Nanobody swaps against a BolA family transcriptional regulator

The nanobody covered one face of a helix, the loop after it and the start of a strand on a BolA family transcriptional regulator from an Omnitrophica bacterium. This surface mixed positively charged side chains with hydrophobic and aromatic ones. The structures and binding outcomes here were all computed, with no affinity measurements behind them.

Target sequence: MLSKDKIEEILYQSINVDRLVIMDDSAKHTGHAESVKSGGGHFAIHIVSDDFIGKTRVQRHKMIYTVLNDYMGQDIHALAIKAQTMAELEQK

Starting nanobody: QVQLQESGGGLVQPGGSLRLSCAASGSIFSIGLMGWYRQPPGKQREWVATILDPDDTEYADSVKGRFAISRDNAKNTVYLQMNDLKPEDTAVYYCNAFYGGTDSWGQGTQVTVSS

Residues are numbered sequentially along each chain, without an antibody numbering scheme. Every swap was in the nanobody, and the residues it is described as touching belong to the target. Each variant was built on the best design so far and compared with it.

The first variant was L33A/G100L. L33 in CDR1 had rested against H61 and Y65, and the backbone of G100 in CDR3 had hydrogen-bonded to N69. The takeaway was that predicted binding deteriorated sharply. No reliable pose emerged. Alanine may have left a gap against the two rings, or leucine may have suited the polar N69 site poorly.

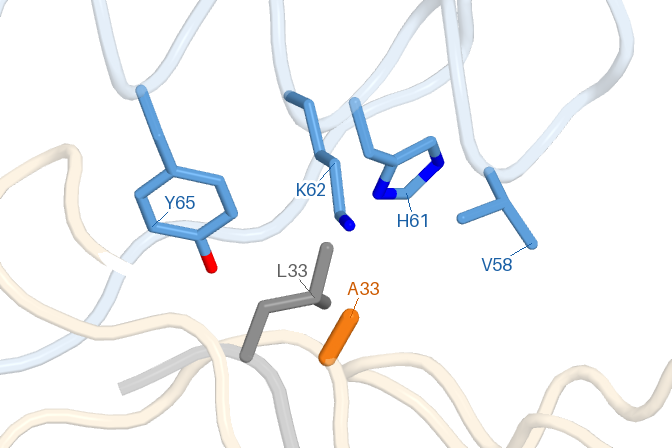
L33A near target V58, H61, K62 and Y65, with the old side chain gray, the new one orange and target residues blue. Dashes in these pictures mark polar contacts in a single prediction; the discussion ignores those that don't recur across predictions.

L52S/D56W/F98D altered three contacts. In CDR2, L52 had lain against R57, V58 and H61, and D56 had formed a salt bridge with R57, while F98 in CDR3 had pressed on K62 and Y65. Relative to the best design so far, computed binding fell steeply. The placement was uncertain, plausibly because two hydrophobic contacts and a charge pair were removed together.

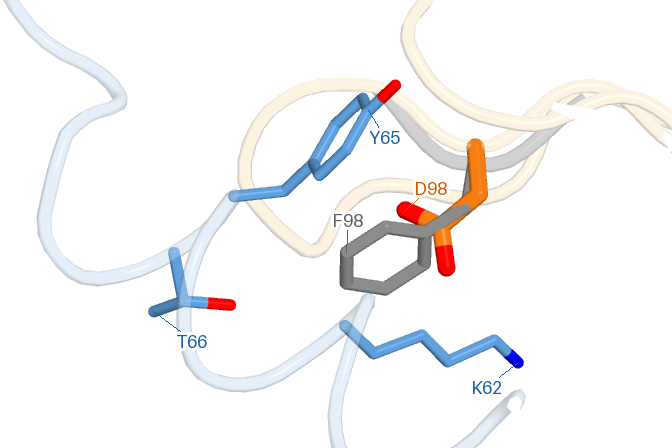
F98D, laid onto the earlier design's pose, near target K62, Y65 and T66.

L33V/F98V changed the two residues that flanked the target's Y65. The model's guess was that binding weakened greatly. It could not settle on a pose. Valine is hydrophobic too, but may have been too short to reach the helix.

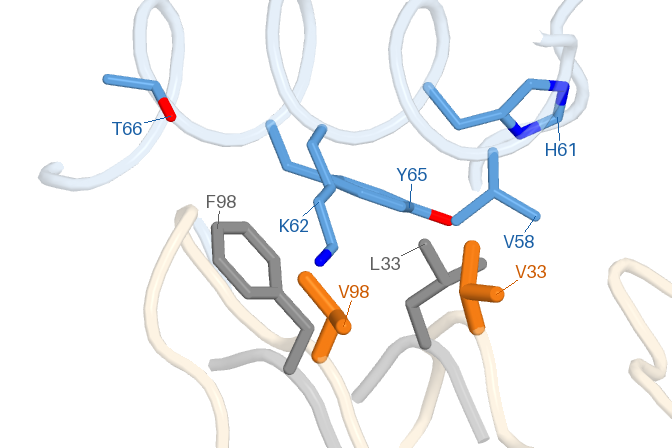
L33V/F98V near target V58, H61, K62, Y65 and T66.

L33M/L52Q replaced the two leucines that shared the target's H61. This variant was flagged as probably much looser in the prediction. Its contacts could not be trusted. Methionine is more flexible than leucine, and glutamine brought a polar group to a site bordered by V58, so either could have hurt.

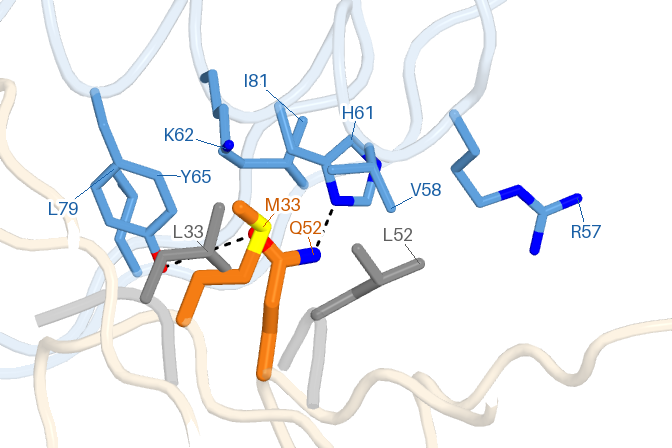
L33M/L52Q near target R57, V58, H61, K62, Y65, L79 and I81.

In E58G/G101N, the nanobody's E58 had formed a second salt bridge with R57, and G101 had only grazed T66 and N69. The upshot was far weaker predicted binding. With no dependable pose, the cause stayed open, though a glycine at 58 could have loosened the CDR2 strand as well as removing a charge.

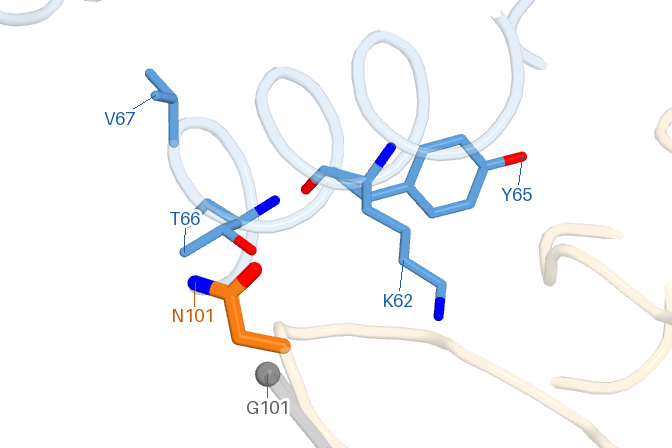
G101N, laid onto the earlier design's pose, near target K62, Y65, T66 and V67.

L52I/F98Y swapped the leucine over R57, V58 and H61 and the phenylalanine over K62 and Y65. Against the best design so far, modelled binding dropped a long way. No convincing complex was found. Both swaps were conservative, suggesting that at least one site was sensitive to a shifted branch or an added hydroxyl.

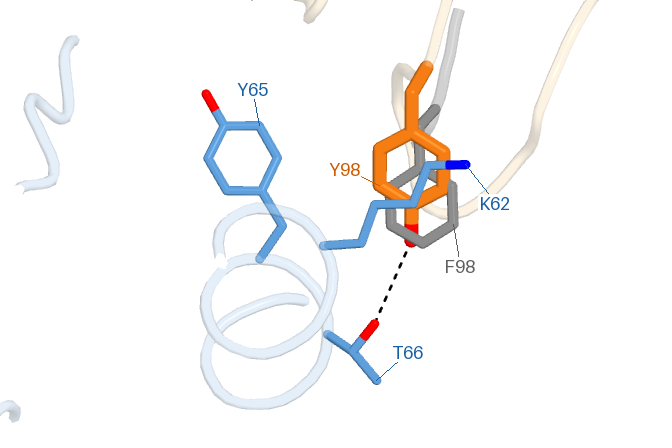
F98Y near target K62, Y65 and T66.

T50Y/G100L changed T50 in CDR2, which had touched V58, and the glycine bonded to N69. The expectation was a large loss of binding. The pose was again unresolved. Tyrosine may have crowded V58, although G100L had also been in the first variant and could have contributed both times.

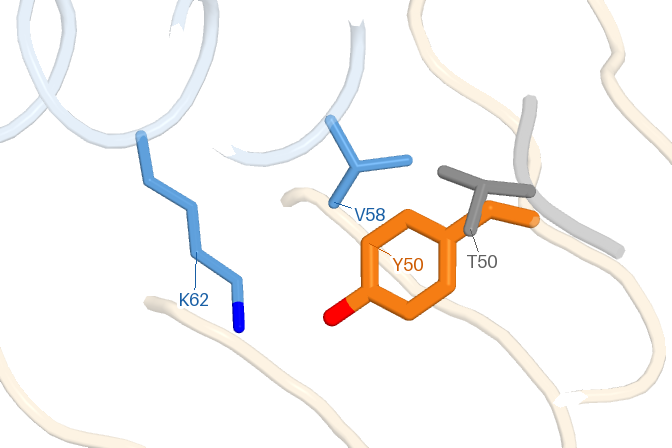
T50Y near target V58 and K62.

In S30G/D53K, S30 in CDR1 had brushed H77, and D53 in CDR2 had leaned on A80. The prediction flagged it as probably looser. G30 still brushed H77, K53 had no lasting contact, and the backbone of G101 gained a hydrogen bond to N69. These contacts did not explain the decline, though lysine may have been unwelcome near the target's positive charges.

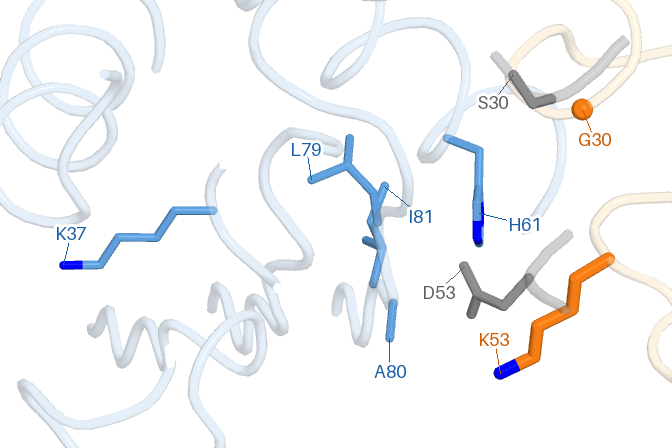
S30G/D53K near target K37, H61, L79, A80 and I81.

S30D/T50F/D53H replaced the residues beside H77, V58 and A80, respectively. The takeaway was a severe drop in computed binding. No pose was secure. A second large ring at 50 hinted at limited room beside V58, but the other two swaps could equally have been responsible.

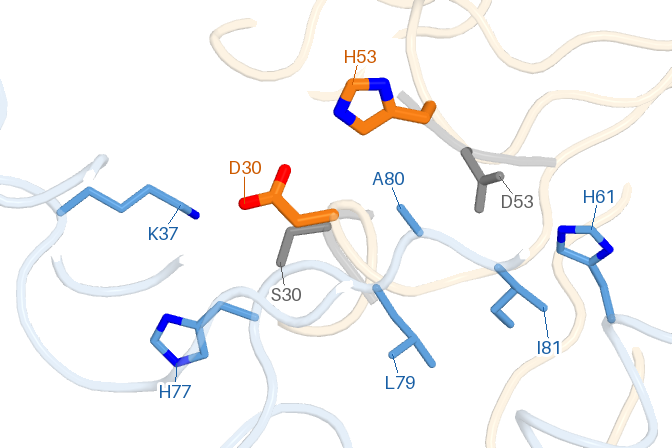
S30D/D53H, laid onto the earlier design's pose, near target K37, H61, H77, L79, A80 and I81.

T57K/F98W changed the nanobody's T57, which had scarcely met the target's R57, and the phenylalanine on K62 and Y65. Relative to the best design so far, predicted binding deteriorated. The model gave no firm placement. Lysine may have been repelled by R57, or tryptophan may have been too broad for its site.

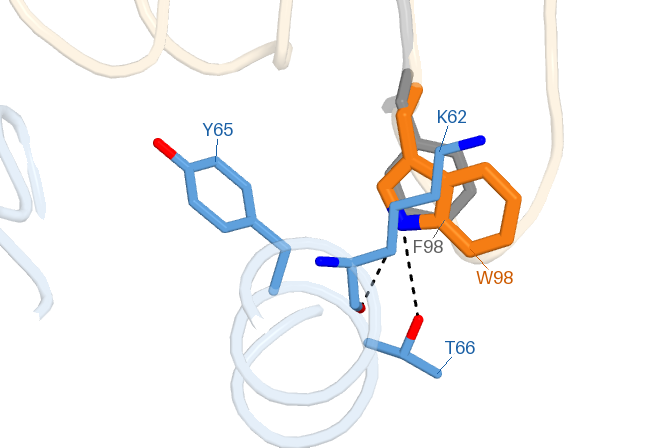
F98W near target K62, Y65 and T66.

L52T/D103E altered the leucine on R57, V58 and H61, along with D103 in CDR3, which had formed a salt bridge with K62. The computed guess was that binding weakened considerably. The pose was unreliable. Threonine offered less hydrophobic surface, while glutamate kept the charge but may have placed it too far out.

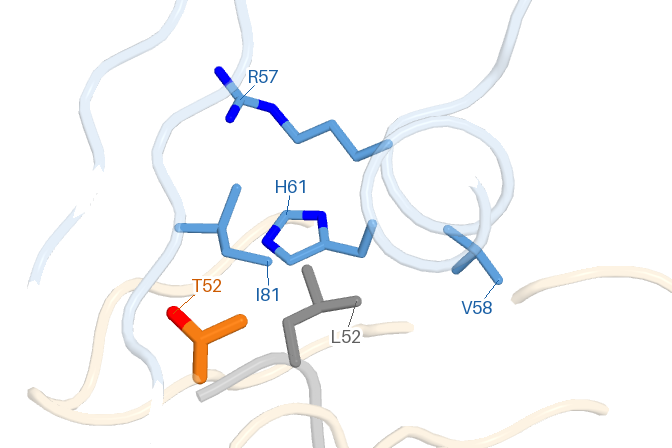
L52T near target R57, V58, H61 and I81.

In D53S/G101K, D53 had touched A80 and G101 had skimmed T66 and N69. The model flagged this variant as probably tighter, and it became the best design so far. S53 made no lasting contact, whereas K101 lay against T66 and N69. The long lysine chain plausibly added packing that glycine could not supply, though the two swaps were not separated. The contact with A80 appeared dispensable.

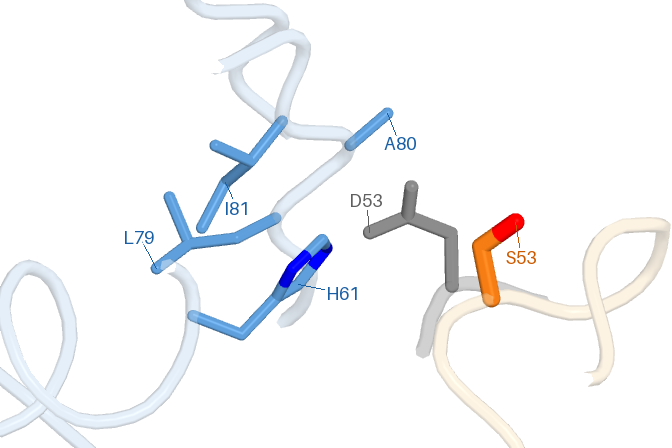
D53S near target H61, L79, A80 and I81.

I31T/G100N followed on that background. I31 in CDR1 had sat against M72 and G73, and G100 had bonded to N69 through its backbone. The upshot was improved predicted binding, and both swaps were carried forward. T31 kept M72 but lost G73, and N100 hydrogen-bonded to N69. Asparagine can both donate and accept hydrogen bonds, which may have suited this site better than leucine had, although T31 could share the credit.

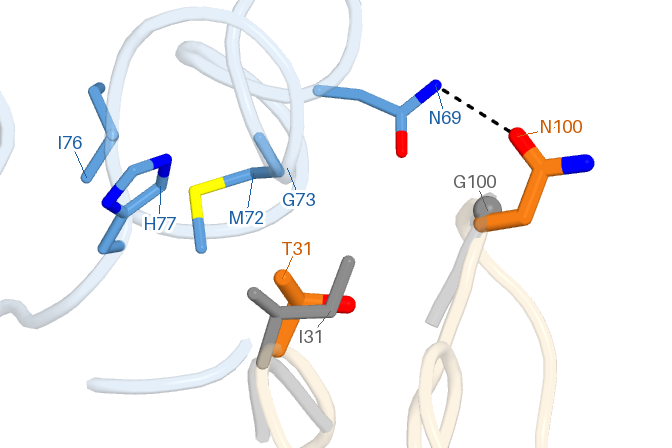
I31T/G100N near target N69, M72, G73, I76 and H77.

In G32K/L52F/T102E, G32 had made glancing contact with Y65, L52 had covered R57, V58 and H61, and T102 had no steady partner. Compared with the best design so far, modelled binding improved, and all three swaps were kept. F52 covered the same three residues, K32 only grazed Y65, and E102 remained unengaged. Elsewhere, the nanobody's I28 gained contact with G73 and H77, and S30 gained a hydrogen bond to the H77 backbone. Framework W47 left V58, and the salt bridge from E58 to R57 was lost. The flat ring at 52 may have fitted the helix better and shifted CDR1 toward the loop, but no swap was tested alone.

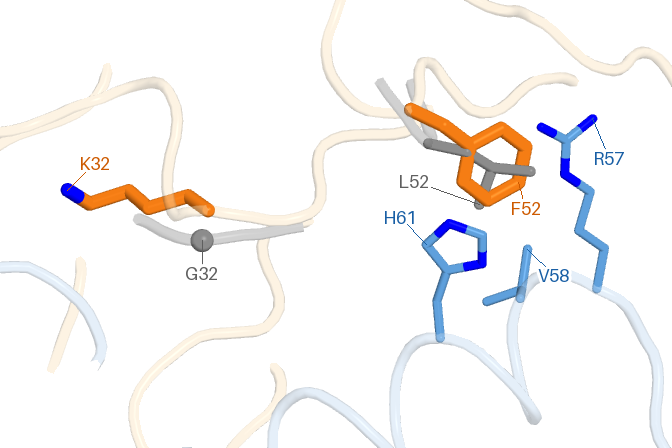
G32K/L52F near target R57, V58 and H61.

F52W/S53Y changed the phenylalanine on R57, V58 and H61 and the neighboring serine, which had no stable contact. The model's guess was that binding weakened, so neither swap was kept. W52 held the same partners, Y53 reached A78, L79 and A80, and S30 met A78. However, L33 traded Y65 for K62, and E58 stopped touching R57. The added bulk may have pushed the nanobody off its seat on the helix, outweighing the new contacts.

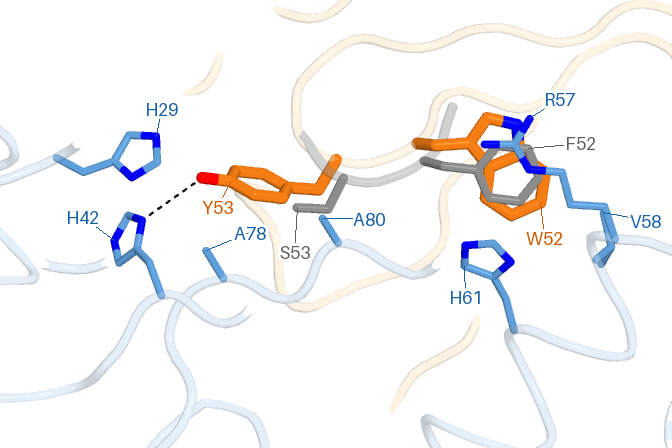
F52W/S53Y near target H29, H42, R57, V58, H61, A78 and A80.

In L33V/F98N, L33 had rested on Y65, and F98 on K62 and Y65. The prediction flagged this as probably far looser. No credible pose remained. As with the earlier pair of valines, shrinking both residues probably stripped the hydrophobic cover from Y65.

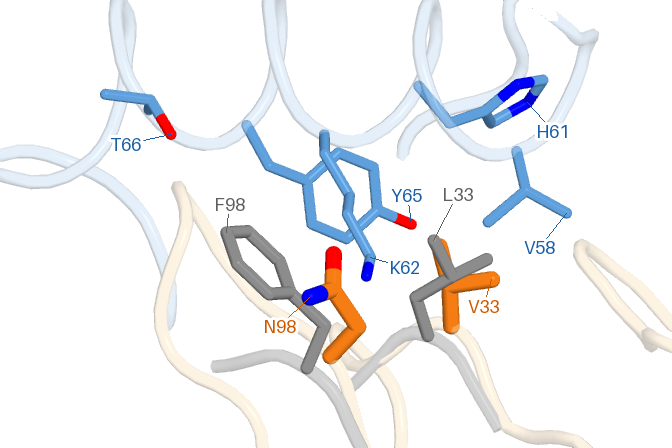
L33V/F98N, laid onto the earlier design's pose, near target V58, H61, K62, Y65 and T66.

The best design overall carried I31T/G32K/L52F/D53S/G100N/G101K/T102E. It was predicted to bind far better than the start, with a confidently modelled interface.

Final nanobody: QVQLQESGGGLVQPGGSLRLSCAASGSIFSTKLMGWYRQPPGKQREWVATIFSPDDTEYADSVKGRFAISRDNAKNTVYLQMNDLKPEDTAVYYCNAFYNKEDSWGQGTQVTVSS

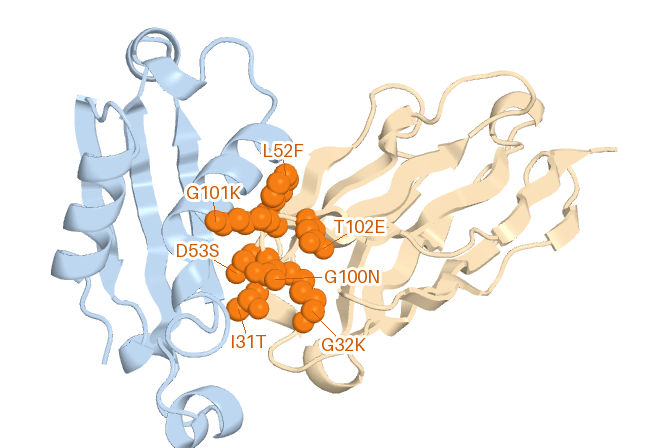
The whole final complex, with the target pale blue, the nanobody pale orange and side chains that differ from the start as orange spheres.

The predictions favored a hydrophobic core along the target's helix, with nanobody L33 and F98 on Y65, F98 also on K62, F52 across R57, V58 and H61, and a small T50 beside V58. Acidic residues bordered this core, D56 pairing with R57 and D103 with K62, while the salt bridge from E58 proved dispensable. Toward the end of the helix, the favored design had an asparagine at 100 bonding to N69 and a long lysine at 101 on T66 and N69. On the target's loop, I28 lay against G73 and H77, T31 touched M72 and H77, and S30 and Y99 hydrogen-bonded to the backbones of H77 and M72, respectively.

Because swaps always came in groups, the cautions apply to patterns more than to single residues. The predictions disfavored every variant that replaced L33 or F98, even conservatively. They also disfavored variants with a small, polar or beta-branched residue or tryptophan at 52, an aromatic ring at 50, a large side chain at 53, or leucine at 100.